Scientist: The target is fibroblast growth factor 2: MAASGITSLPALPEDGGAAFPPGHFKDPKRLYCKNGGFFLRIHPDGRVDGVREKSDPHVKLQLQAEERGVVSIKGVCANRYLAMKEDGRLLASKCVTEECFFFERLESNNYNTYRSRKYSSWYVALKRTGQYKLGSKTGPGQKAILFLPMSAKS

The starting minibinder is: GEEEEEEEKKNAQLIFNLIADAEDYLEVAIKIKDEEFKELIKDFKEIIRKVKKVSKKNSKELRKLKKLFEKKAAEFDRKEKKHELKKQ

Backbone model:
């Protein structure tokens, strides 16, 4: 994206550069859920839900590429990583575990889905109530699993 | 054959999604606690009941229920927006 080049004067390769050096930051994001218009929120105590106010401090997230097509999702303020548990609960953990990795896929409608790598039939999702949706209730084609990453730079 | 099996898999997924989506709308409609949503609560309950009984082989009925749900969901969305404006 051309917008990310503001901090570097030499032209960077658009997408073919070497791996970024250790410590290279990524712009924080908000994840906007199509189902009800909630931003994914990670609380300091590890609870996960959604809120419509983009100004809420806990909707600021750091998506970190762990490998091609796989990300971890960290609450910037909470300093906790989103995790999907074996029973389908969403919570945020202080430590990175195998439960913290998600396949990030761009769908045909320009929204992303975040599918648990460890529990690979289940998706990160929000209900229209603003509560997270239990992973065992999720599936492809649902509005609840669709997230639009939006810049949270300010 | 293979074509029928693929259609049944598609319908099974649609049944699952339709129940999940309708339950989502029903939960929100009940939480609002507003008389204007009373009929929609009834509508979503009925849709859930019917979808739970439909065969994955009955594509015609499933399509009919999908269209009915989409109509009621759109009605809900309009009422929800109007309700939010009144609260301000």
């Amino acid at each position: 994206m051309a917008a990310s080049g503001i901090t570097s004067l030499p032209a960077l390769p658009e997408d073919g550069g070497a791996a970024f050096p250790p410590g290279h930051f990524k712009d924080p994001k908000r994840l906007y859920c199509k189902n009800g218009g909630f931003f994914l929120r990670i609380h300091p105590d590890g609870r996960v839900d959604g809120v419509r106010e983009k100004s809420d401090p806990h909707v600021k997230l750091q998506l970190q590429a762990e490998e091609r097509g796989v990300v971890s999702i960290k609450g910037v303020c909470a300093n906790r990583y989103l995790a999907m548990k074996e029973d389908g609960r969403l919570l945020a953990s202080k430590c990175v575990t195998e439960e913290c990795f998600f396949f990030e896929r761009l769908e045909s409608n320009n929204y992303n889905t975040y599918r648990s790598r460890k529990y690979s039939s289940w998706y990160v999702a929000l209900k229209r109530t603003g509560q997270y949706k239990l992973g065992s209730k999720t599936g492809p084609g649902q509005k609840a699993i669709l997230f639009l990453p939006m810049s949270a730079k300010s | 054959g293979e074509e029928e099996e693929e259609e049944e898999k598609k319908n099974a997924q649609l049944i699952f999604n339709l129940i999940a989506d309708a339950e989502d709308y029903l939960e929100v409609a009940i939480k609002i606690k507003d008389e204007e949503f009373k009929e929609l609560i009834k509508d979503f309950k009925e849709i859930i009941r019917k979808v739970k009984k439909v065969s994955k082989k009955n594509s015609k009925e499933l399509r009919k229920l999908k269209k009915l749900f989409e109509k009621k969901a759109a009605e809900f969305d309009r009422k929800e927006k109007k309700h939010e404006l009144k609260k301000q």

Colleague: However plausible they look, all structures and binding effects here are predictions, not measurements.

Scientist: The first step swaps the binder's glutamine 13 to valine and aspartate 21 to tyrosine, both in helix 1. What happens?

Colleague: Gln13 rests on the target's Pro140, and Asp21 grazes its Gln142. The variant underperforms badly in silico, with no reliable placement on the target. Tyrosine may crowd the neighboring loop, but either swap could be responsible.

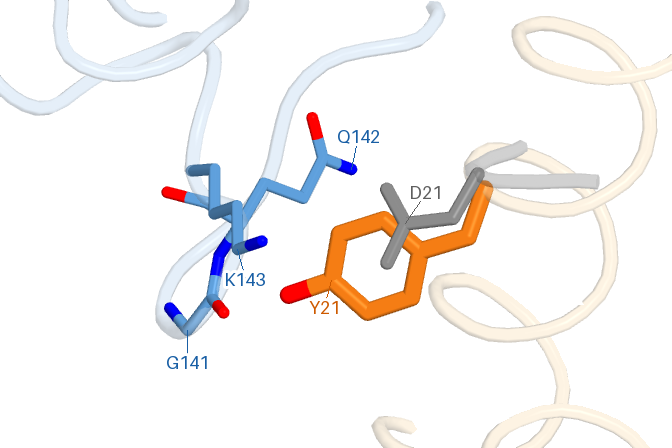
Aspartate 21 to tyrosine near the target's Gly141, Gln142 and Lys143, with the old side chain gray, the new orange and the target blue. In every panel, a dashed line is a polar contact in that particular model; a bond that most other predictions lack is treated as absent in the text.

Scientist: What about valine 54 to threonine, in a binder loop, with glutamate 84 to leucine in helix 3?

Colleague: Neither original residue touches the target consistently. The pair is computed to be favorable and becomes the reference, the best design so far. Thr54 makes no lasting contact, Leu84 brushes the target's Arg52, and the binder's Tyr25 gains a hydrogen bond to the target's Arg128. Leucine may suit arginine's hydrocarbon stem, though neither swap is isolated.

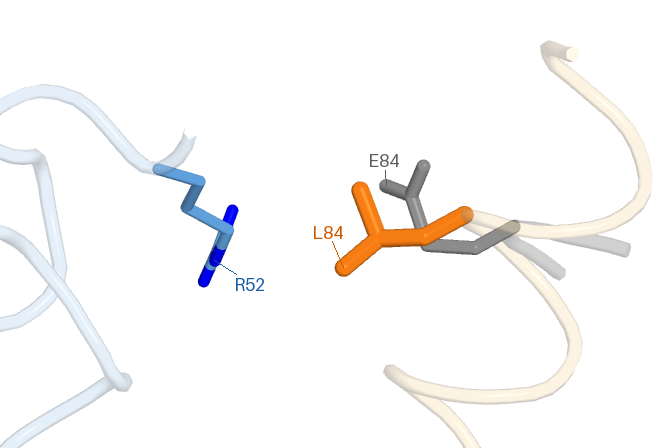
Glutamate 84 to leucine beside the target's Arg52.

Scientist: And phenylalanine 16 to glutamine with asparagine 17 to lysine, in helix 1?

Colleague: Phe16 lies against the target's Lys137 and Thr138, while Asn17 hydrogen-bonds to its Gln142 and Pro140 backbone. This is computed to be strongly unfavorable, and no dependable binding position emerges. Losing the ring and adding positive charge beside a basic surface could both hurt.

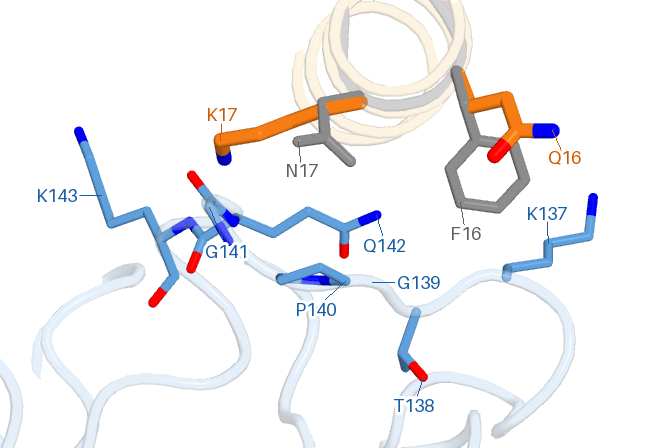
Asparagine 17 to lysine and phenylalanine 16 to glutamine, overlaid on the reference pose by target residues Lys137 through Lys143.

Scientist: How does alanine 20 to valine fare, one helical turn along?

Colleague: Ala20 only skims the target's Lys133, Lys137 and Gln142. Valine outperforms it in silico and is carried forward. Val20 packs against Lys133, which also gains a salt bridge from the binder's Asp21, although binder residues Phe16 and Val28 lose the target's Thr138 and Thr129, respectively. The extra methyl groups probably fill space along the lysine's stem.

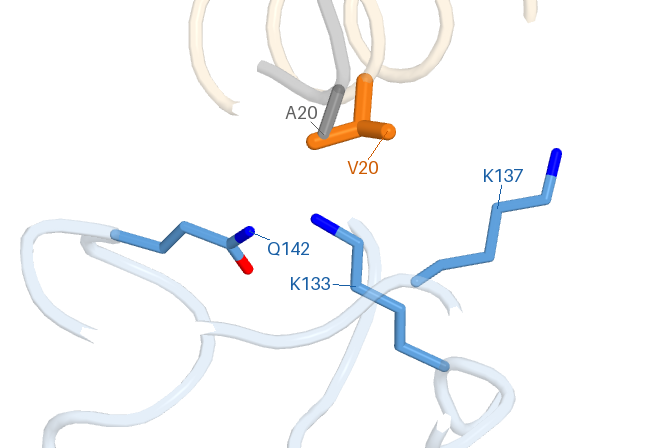
Alanine 20 to valine among the target's Lys133, Lys137 and Gln142.

Scientist: Suppose we swap phenylalanine 16 to alanine and, in helix 3, phenylalanine 76 to valine?

Colleague: Those rings lean on the target's Lys137 and Arg128, respectively. The variant underperforms by a wide margin in silico. Neither replacement keeps steady contact, and the Asn17 hydrogen bond to the target's Gln142 and the Asp21 salt bridge disappear. The smaller side chains probably cannot reach.

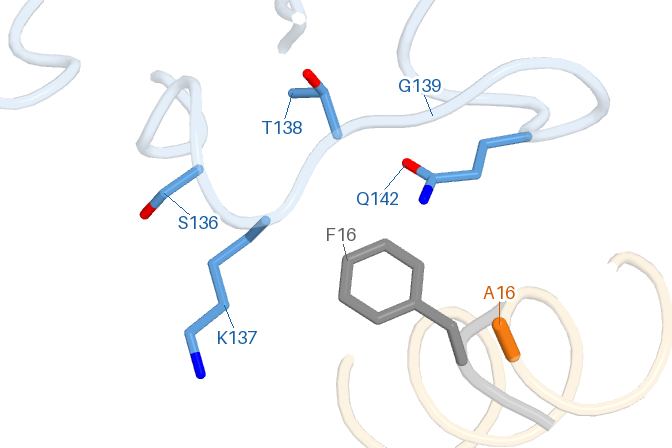
Phenylalanine 16 to alanine near the target's Lys137 and Thr138.

Scientist: What of glutamine 13 to glutamate plus asparagine 17 to threonine?

Colleague: Both originals engage the target's Pro140, and Asn17 also bonds to its Gln142. The pair is computed to be very unfavorable. Glu13 loses steady contact, and Thr17 merely grazes that loop. Threonine may be too short to reproduce the amide's hydrogen bonds.

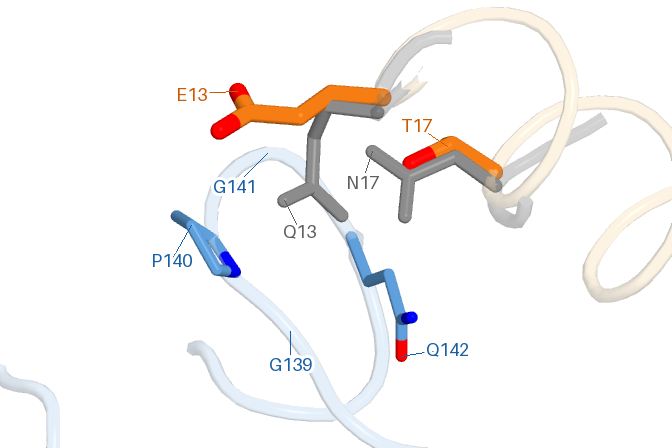
Asparagine 17 to threonine and glutamine 13 to glutamate by the target's Pro140 and Gln142.

Scientist: Next, tyrosine 25 to histidine in helix 1, and glutamate 80 to histidine in helix 3?

Colleague: Tyr25 lies on the target's Arg128 and hydrogen-bonds to it and Lys143. Glu80 forms salt bridges with the target's Arg52 and Arg128. In silico, the variant underperforms severely and has no trustworthy pose. Histidine offers neither tyrosine's reach nor glutamate's charge, which may explain it.

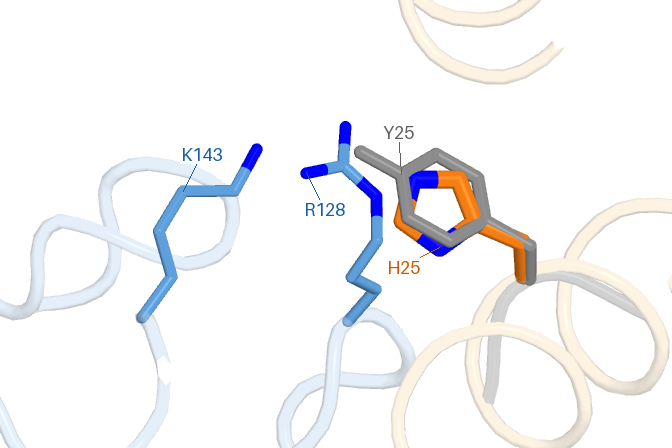
Tyrosine 25 to histidine, overlaid on the reference pose near the target's Arg128 and Lys143.

Scientist: And valine 20 to aspartate alone?

Colleague: Val20 sits against the target's Lys133. The swap is computed to be highly unfavorable. Asp20 forms a salt bridge with that lysine, and Asp21 gains one with the target's Lys143, but Gln13 and Phe16 lose their packing and Asn17 its bond to the target's Gln142. This spot seems to suit nonpolar bulk more than complementary charge.

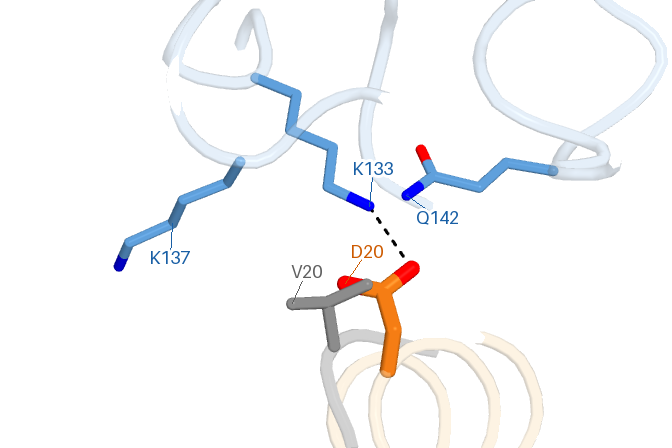
Valine 20 to aspartate among the target's Lys133, Lys137 and Gln142.

Scientist: How about tyrosine 25 to aspartate with phenylalanine 76 to tyrosine?

Colleague: Both rings contact the target's Arg128, and Tyr25 also reaches its Lys143. This variant greatly underperforms in silico. Both replacements still touch Arg128, Asp25 through a salt bridge, but the hydrogen bond to Lys143 is gone. Charge may be a poor substitute for tyrosine's ring and reach, though Tyr76 could also contribute.

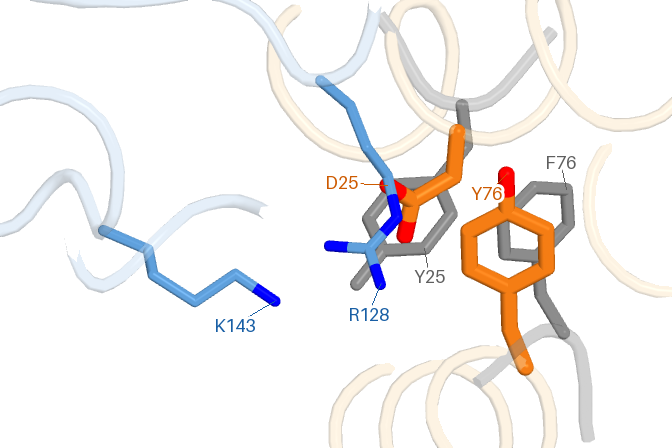
Tyrosine 25 to aspartate and phenylalanine 76 to tyrosine near the target's Arg128 and Lys143.

Scientist: What follows from phenylalanine 16 to leucine and leucine 84 to phenylalanine?

Colleague: Phe16 covers the target's Lys137, and Leu84 now rests on its Arg52. The exchange is computed to be markedly unfavorable, leaving the pose uncertain. Shape may matter beyond hydrophobicity, at either position.

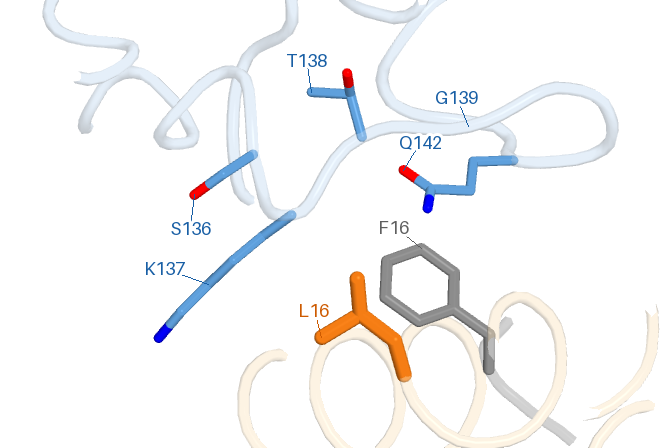
Phenylalanine 16 to leucine near the target's Lys137 and Thr138.

Scientist: Take aspartate 21 to glutamate and valine 28 to alanine, both in helix 1.

Colleague: Asp21 pairs with the target's Lys133, and Val28 touches its Arg128. The variant outperforms the reference in silico and replaces it. Glu21 trades the salt bridge for packing on the target's Gln142 and a hydrogen bond to its Lys143 backbone. Ala28 still meets Arg128, and the binder's Lys31 settles on the target's Thr129. Longer reach at 21, a closer fit at 28, or both may help.

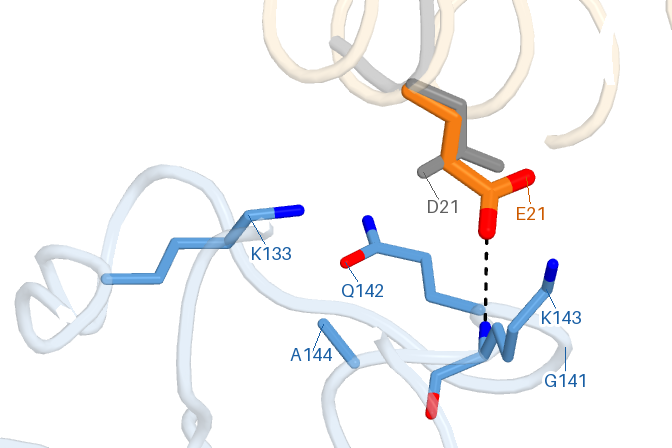
Aspartate 21 to glutamate near the target's Lys133, Gln142 and Lys143.

Scientist: And glutamate 23 to serine with alanine 28 to serine, on that same helix?

Colleague: Glu23 just brushes the target's Lys137, while Ala28 sits on its Arg128. The pair is computed to be unfavorable. Ser23 has no regular contact, and Ser28 only skims the target's Arg128 and Thr129. Weaker packing may contribute, as may serine's poor fit in helices.

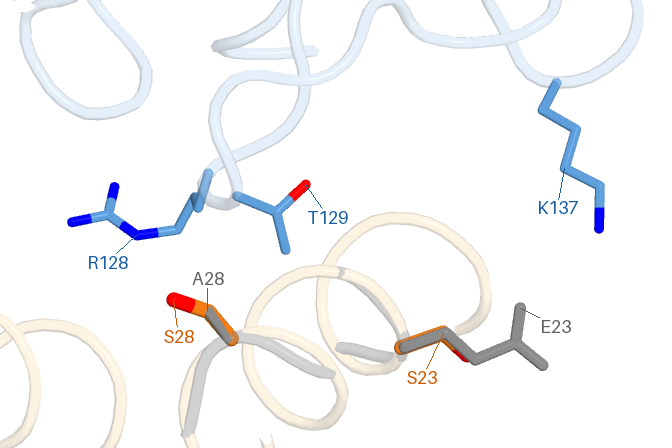
Alanine 28 to serine and glutamate 23 to serine by the target's Arg128, Thr129 and Lys137.

Scientist: What does glutamine 13 to tyrosine do?

Colleague: Gln13 leans on the target's Pro140. The swap is computed to be about neutral, so the reference stays. Tyr13 packs there and hydrogen-bonds to the proline's backbone, but Asn17 loses its own bond to it and some packing, and Val20 leaves the target's Lys133. Gains and losses apparently cancel.

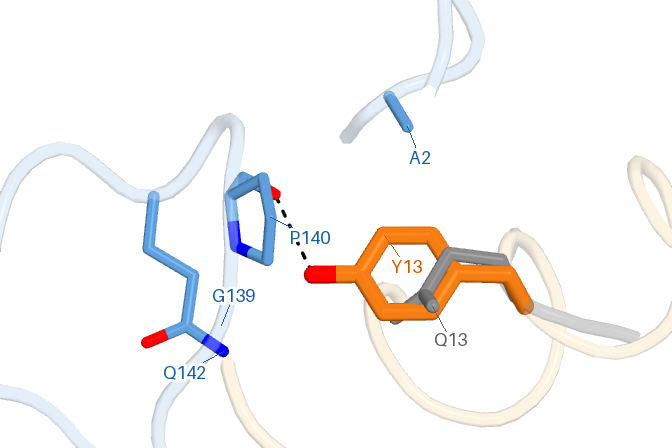
Glutamine 13 to tyrosine near the target's Pro140, with the old binder overlaid on the new pose.

Scientist: Consider glutamate 21 to glutamine and alanine 28 to glutamine.

Colleague: Glu21 engages the target's Gln142 and Lys143 backbone, and Ala28 its Arg128. The variant underperforms sharply in silico, with no convincing placement. Lost negative charge at 21 or crowding at 28 could be the cause.

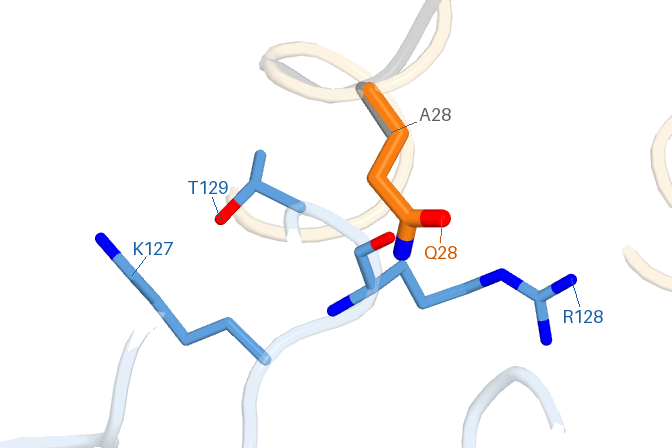
Alanine 28 to glutamine, overlaid on the reference pose by the target's Lys127, Arg128 and Thr129.

Scientist: And alanine 28 to serine with glutamate 80 to phenylalanine?

Colleague: Ala28 contacts the target's Arg128, and Glu80 bridges that arginine and Arg52. This is computed to be unfavorable. Ser28 makes only glancing contact, and Phe80 lies on Arg52 without either salt bridge. Losing those bridges may hurt, but both Ser28 variants fall behind, so the blame is uncertain.

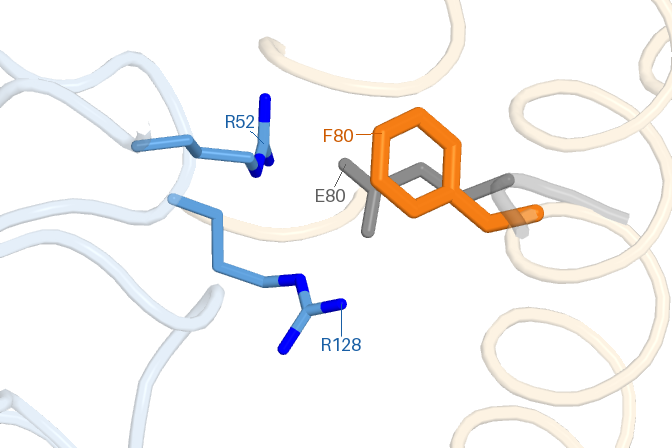
Glutamate 80 to phenylalanine beside the target's Arg52 and Arg128.

Scientist: Which design is best overall?

Colleague: The one carrying Val20, Glu21, Ala28, Thr54 and Leu84. It far outperforms the start in silico, with a confidently predicted interface: GEEEEEEEKKNAQLIFNLIVEAEDYLEAAIKIKDEEFKELIKDFKEIIRKVKKTSKKNSKELRKLKKLFEKKAAEFDRKEKKHLLKKQ

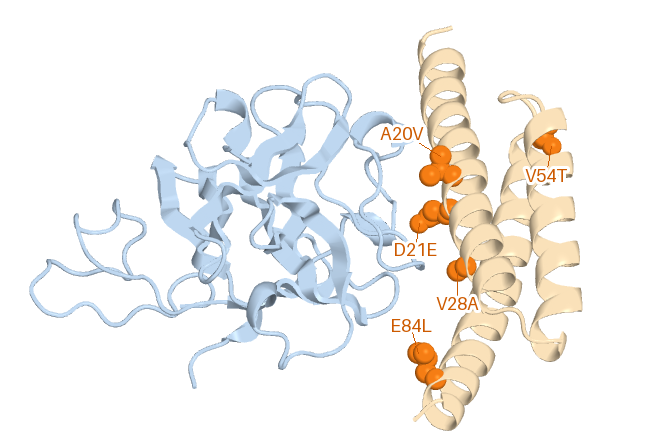
The final complex, with the target pale blue, the binder pale orange and side chains changed from the start as orange spheres.

Scientist: So what does this target want from a binder?

Colleague: The predictions favor acids and close packing around its lysines and arginines. The binder's Asp24, Tyr25, Phe76, Asp77 and Glu80 surround the target's Arg128, while Glu27 pairs with its Lys127. Binder residues Asn17 and Glu21 hydrogen-bond to the target loop from Pro140 to Lys143. Elsewhere on the binder, they favor phenylalanine at 16, valine at 20, alanine at 28 and leucine at 84, with glutamine or tyrosine at 13.

They argue against shrinking the aromatic residues, replacing Asn17, removing the charge at 21 or 80, or making 28 polar, although that evidence comes from paired swaps. The clearest single lesson is at binder position 20, where the predictions favor a compact nonpolar side chain over an acid, even one that forms a salt bridge.